User: How can a helical binder hold on to a surface where greasy and aromatic side chains lie among acids, bases and exposed backbone? The target is a YopX protein domain-containing protein from Eubacteriales Family XIII. Incertae Sedis, and the binder is a 72-residue minibinder.

Target sequence: MAIKKISLKIKKHEEPDAIVGAWLTQKDLKEIEASVGEFIYASIGWSGSKSCRAKILGILPESEAGTVGLTEDRIYEGNFKEGETCRVWKHTIWF

Starting binder: VKKIIIYFIKQKLRNIRRRMRRRRRLMRRLLKRGAGARRVRRAFQAMVELEQMEEEEVEQLEEMLEEIEEED

Expert: It has to cover nonpolar patches while giving partners to the polar groups it buries. All structures and binding outcomes here are computed, not measured. At the start, the binder's arginine-rich first helix runs along target S47 to S51 and D73 to E77, while its second helix covers target I19, V20, F39 and R53. I mark target residues as such, and the rest are the binder's. The parent is the best design so far.

User: What does L26I do?

Expert: It is predicted to bind much more tightly and becomes the parent. In the first helix, L26 rests against target D73, whereas isoleucine also reaches target Y76. Branching nearer the backbone may fit that ring better. R22 also gains a hydrogen bond to the backbone of target E77, while N15 loses one to target G48.

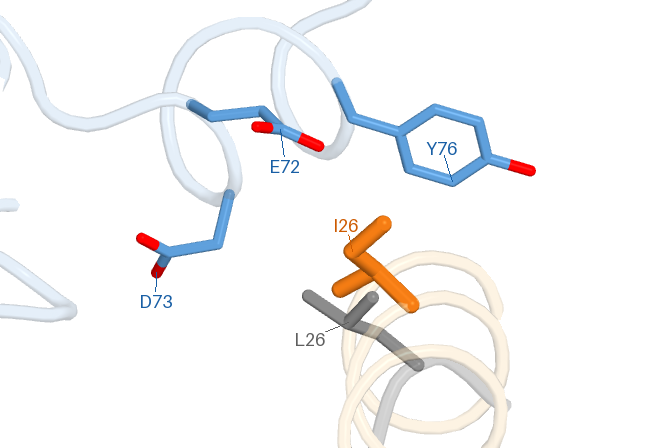
L26I beside target E72, D73 and Y76, with the old side chain gray, the new one orange and the target's residues blue. Here and below, any dashes link polar atoms that lie close in one sampled model; the discussion ignores those that don't recur across predictions.

User: And Y7I, earlier in that helix?

Expert: The ranking is essentially unchanged, so the parent stays. Neither side chain makes steady contact with the target, which probably explains why removing the ring matters so little.

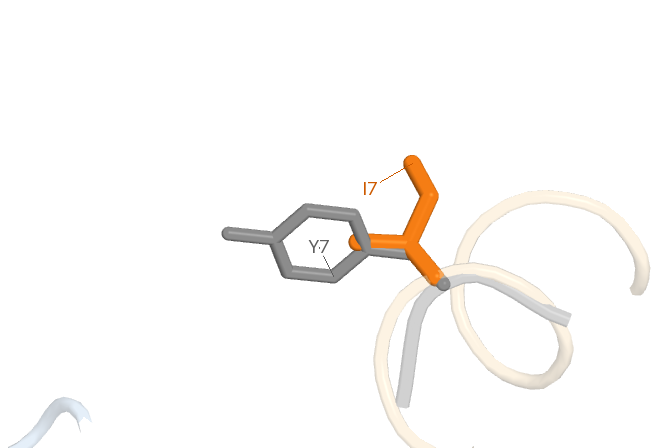
Y7I, with no target residue close enough to be drawn.

User: What about E54D with Q60A in the second helix?

Expert: This design ranks higher, and both swaps are carried forward. E54 lies against target R53, while the shorter aspartate forms a salt bridge with it, though it remains near the like charge of target E77. Position 60 only grazes the target before and after. Elsewhere, M53 gains contact with target H91 and E49 loses its salt bridge to target K55. The new ion pair is a plausible cause, but neither swap is tested alone.

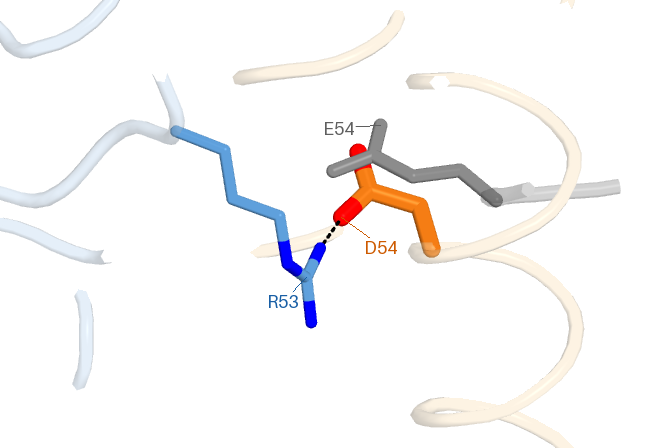
E54D beside target R53.

User: Does R22K, which keeps the charge, change anything?

Expert: It is predicted to bind more weakly and is dropped. Both side chains lie against target Y76 and E77. Arginine hydrogen-bonds to the backbone of target E77, while lysine bonds instead to target N79 and the backbone of target Y76. Arginine's broad, flat tip may suit this helix end better, so charge alone seems insufficient.

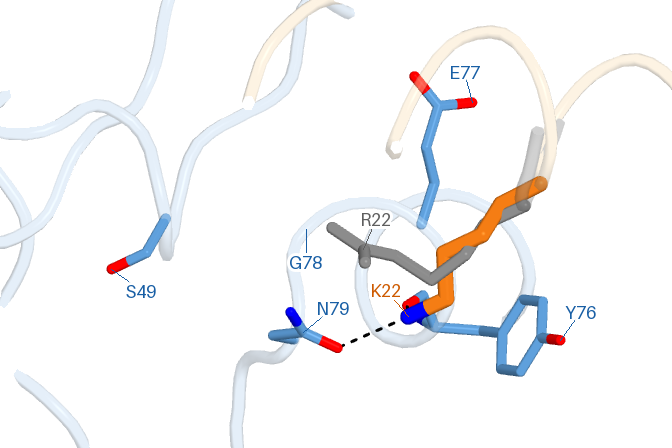
R22K among target Y76, E77, G78 and N79.

User: How do K12T, N15E and R25F fare together?

Expert: They rank far lower and are discarded. No reliable binding arrangement emerges, so only the old contacts can be described. In the parent, K12 brushes target Y41 and the nearby loop, N15 hydrogen-bonds to the backbone of target S47, and R25 bonds to target Y76. Glutamate and phenylalanine side chains cannot donate such bonds, but no single swap can be blamed.

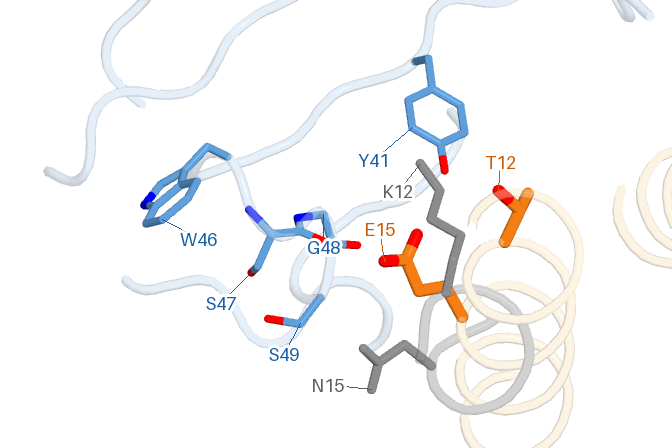
N15E and K12T near target Y41, W46, S47, G48 and S49.

User: What happens with R39K?

Expert: It is predicted to bind more tightly, giving a new parent. In the second helix, R39 leans on target D17. Lysine keeps that contact and adds target I19, perhaps because its slimmer chain settles more easily against the loop while staying positive near the acid.

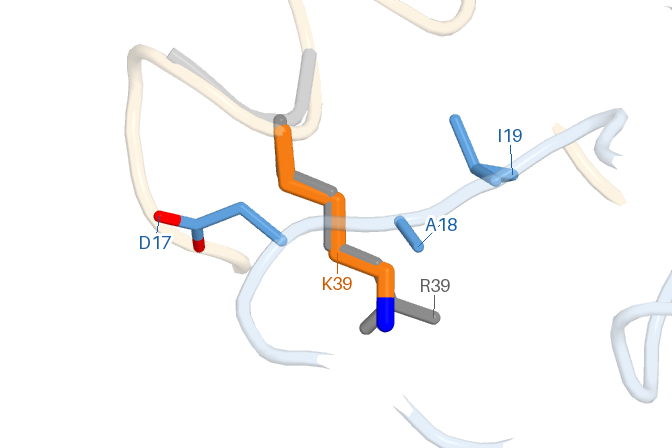
R39K beside target D17, A18 and I19.

User: And L50T?

Expert: That design ranks much lower and is not kept. L50 reaches from the second helix to target V20, F39 and R53, but threonine retains only the last. A short, polar side chain probably leaves the greasy patch poorly covered.

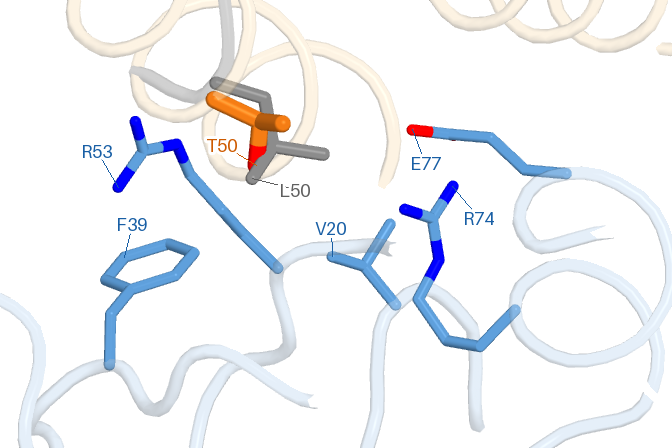
L50T with target V20, F39 and R53.

User: Suppose K12R accompanies L50T.

Expert: The pair is predicted to bind much more weakly than the parent, which stays. Where K12 makes only glancing contact, arginine hydrogen-bonds to target Y41 and the backbone of target W46. T50 again misses target V20 and F39. Since L50T alone causes a large drop, it is the likely cause here, and the new bonds do not make up for it.

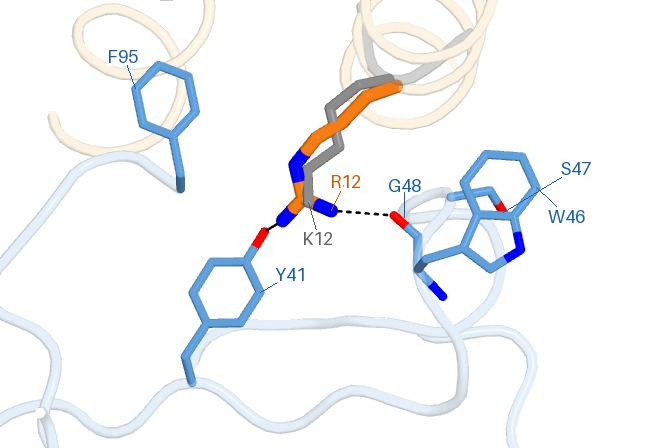
K12R near target Y41, W46, S47 and G48.

User: What comes of R23S with E56N?

Expert: It ranks far lower and is set aside, with no dependable model of the complex. In the parent, R23 forms a salt bridge with target E77 despite lying near target R74, while E56 just skims target I93. Serine can supply neither arginine's charge nor its reach. That is a reasonable suspicion, though the swaps are not separated.

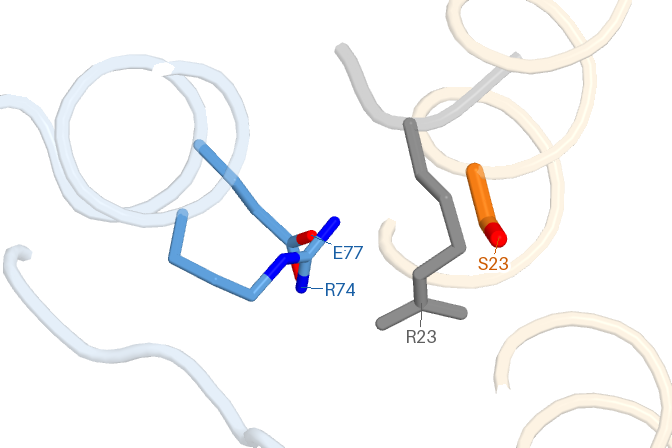
R23S near target R74 and E77.

User: How about R42N in the second helix?

Expert: It ranks level with the parent and is not adopted. Arginine and asparagine both hydrogen-bond to the backbone of target D17, and R38 now touches that residue too. A neutral amide apparently serves as well as a charged donor here.

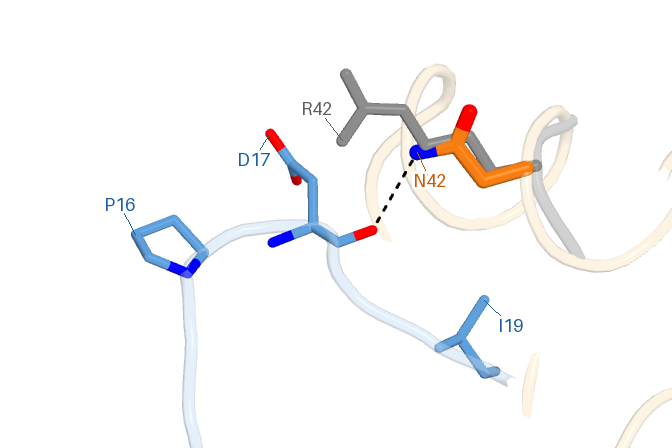
R42N beside target P16, D17 and I19.

User: What does M53Q do?

Expert: It is predicted to bind much more weakly, so methionine stays. M53 lies against target F39, R53 and H91, and glutamine keeps the latter two but loses the phenylalanine. The side chains are similar in length, but a polar amide is probably a poorer partner for that ring than methionine's sulfur and methyl group.

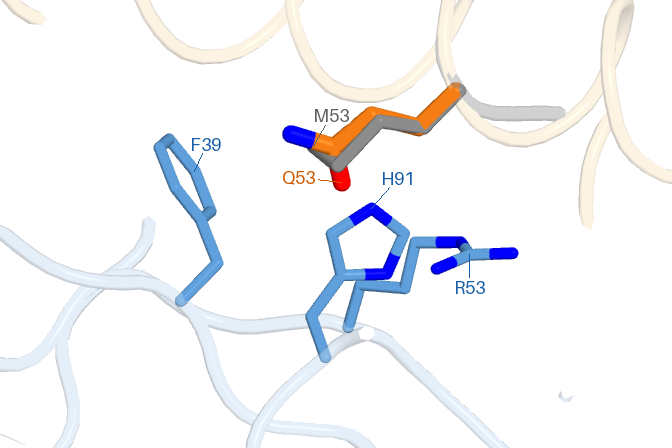
M53Q with target F39, R53 and H91.

User: And M53I at the same position?

Expert: This also ranks far lower and is dropped. Isoleucine likewise keeps target R53 and H91 but misses target F39, and L50 loses contact with target V20. Being greasy is evidently not enough. Taken with glutamine, this suggests a need for a side chain that is nonpolar, long and flexible.

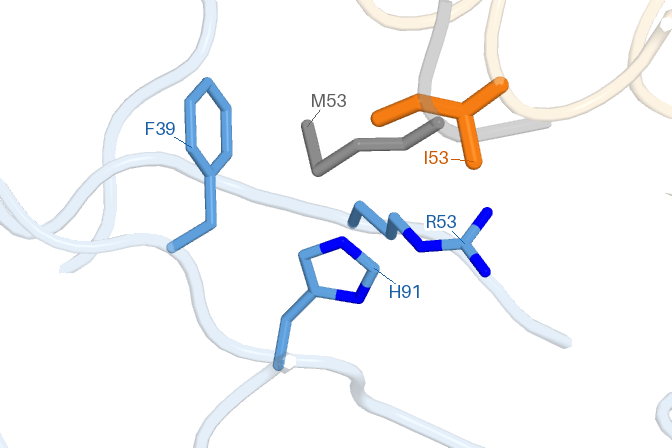
M53I with target F39, R53 and H91.

User: What about combining R22S, E49L and M53Y?

Expert: The design ranks much lower and is discarded. Its placement on the target is too uncertain to read new contacts from. The swaps replace R22, which bonds to the backbone of target E77, along with E49 and M53, which both touch target F39. Other single swaps at 22 and 53 already cost ground, but each one's share here is unknown.

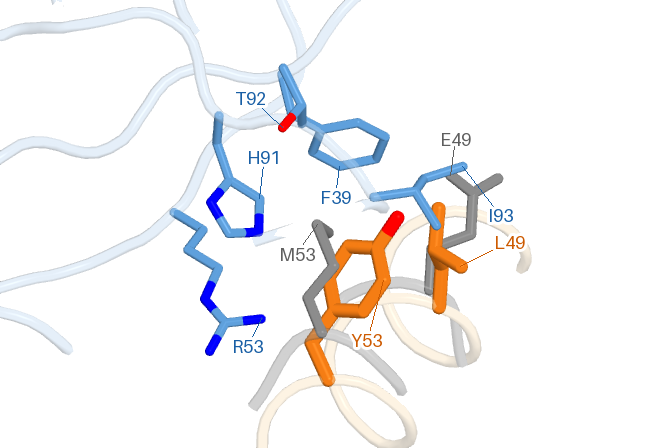
M53Y and E49L near target F39, R53 and H91.

User: How does L30F compare?

Expert: It is predicted to bind more weakly and is not carried forward. Late in the first helix, both leucine and phenylalanine touch target I19, but with the ring present K39 loses its own contact there. Crowding is possible, though the contacts do not settle the cause.

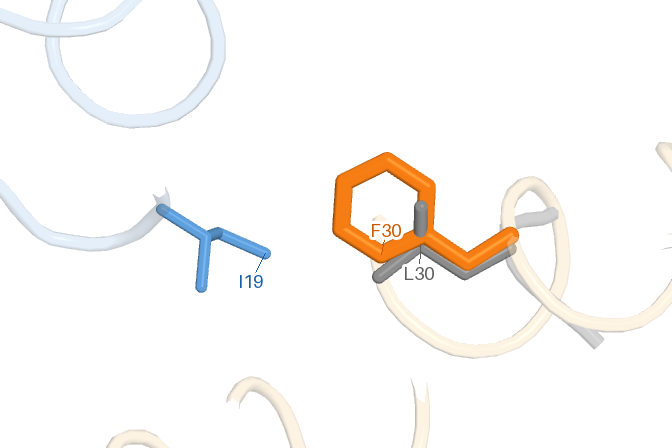
L30F beside target I19.

User: What do F8Y, K12R and A46L do together?

Expert: They rank higher, and all three enter the parent. R12 hydrogen-bonds to target Y41, which lysine only brushes. In the second helix, L46 keeps alanine's contact with target V20 and extends to target K55, plausibly covering more nonpolar surface. Position 8 has no steady contact either way. No swap is isolated, so the credit belongs to the set. K39 loses target I19 here too, so that contact seems dispensable.

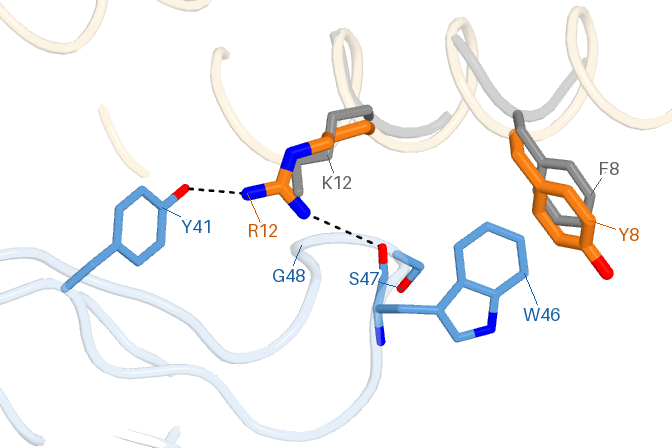
K12R and F8Y near target Y41, W46, S47 and G48.

User: From there, what does R12M do?

Expert: It is predicted to bind much more weakly, and arginine stays. Methionine touches target S47 and F95 but makes no hydrogen bond to target Y41. E57 loses its own bond to that tyrosine, and R22 shifts its backbone bond from target E77 to target Y76. In this parent, arginine seems to support a polar network that nonpolar contact cannot replace.

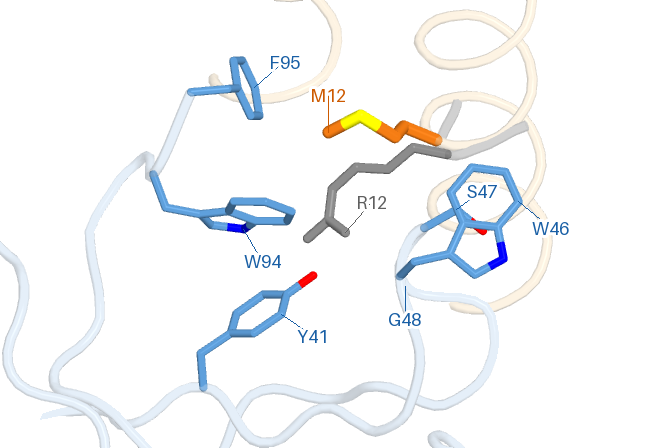
R12M among target Y41, W46, S47 and F95.

User: And R25Y in the first helix?

Expert: There is no clear change in rank, so the parent holds. R25 now only grazes target Y76, while tyrosine rests against it. The added aromatic contact brings no evident gain, perhaps because it lies at the rim of the interface.

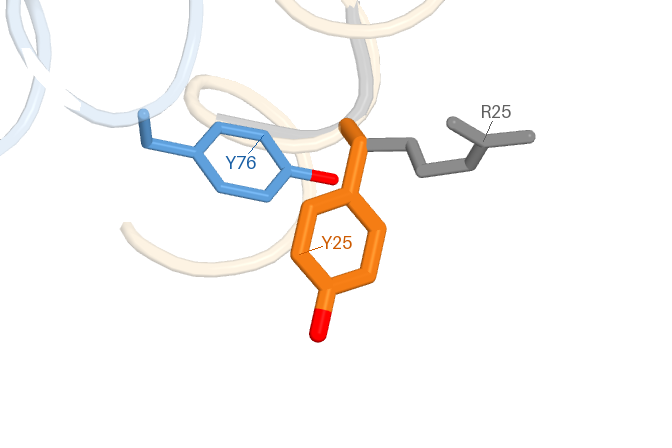
R25Y beside target Y76.

User: What about L13I, G36S and R42N?

Expert: That design ranks about the same and is not adopted. Position 13 makes no steady contact with either side chain. In the binder's loop, S36 adds a hydrogen bond to target D17 that glycine lacks, and N42 bonds to the backbone of that residue, which R42 hardly touches in this parent. Such exposed bonds may do little more than replace bonds to water.

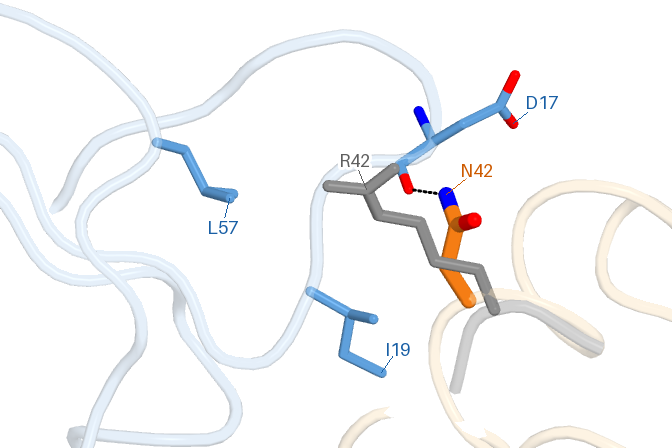
R42N near target D17, I19 and L57.

User: Which design comes out best overall?

Expert: The one carrying F8Y, K12R, L26I, R39K, A46L, E54D and Q60A. It is predicted to bind much more tightly than the starting design, and its interface is modelled with confidence.

Final binder: VKKIIIYYIKQRLRNIRRRMRRRRRIMRRLLKRGAGARKVRRAFQLMVELEQMDEEEVEALEEMLEEIEEED

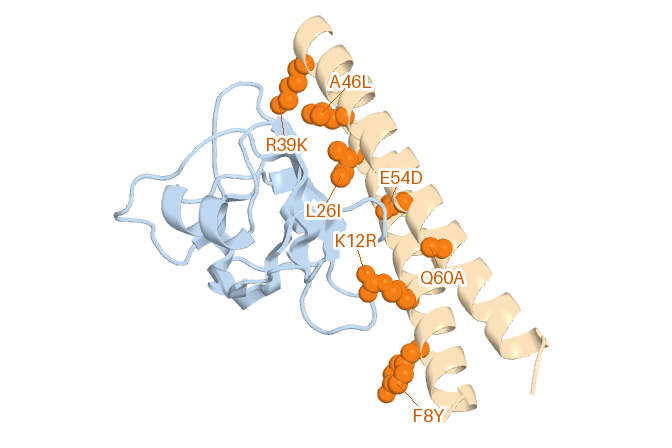
The whole final complex, with the target pale blue, the binder pale orange and the side chains that differ from the start as orange spheres.

User: So what does this target want from a binder?

Expert: The predictions favor a nonpolar center with precisely placed polar groups around it. L50 covers target V20 and F39, and the long, flexible M53 meets target F39 and H91. Isoleucine suits position 26 against target Y76, and lysine suits 39 beside target D17. Arginine is preferred to methionine at 12, where it bonds to target Y41, and to lysine at 22, where it bonds to the backbone of target E77.

L46 beside target V20 and D54 paired with target R53 are supported only as parts of combined swaps. N15 and R23 look worth keeping on similarly indirect evidence. R19 and E57 also hydrogen-bond to target Y41, but are never varied.

The predictions argue against a small polar residue at 50, an amide or branched side chain at 53, and phenylalanine at 30. Positions 7, 25 and 42 tolerate the single swaps tried, and extra contacts at the edges bring no clear predicted gain.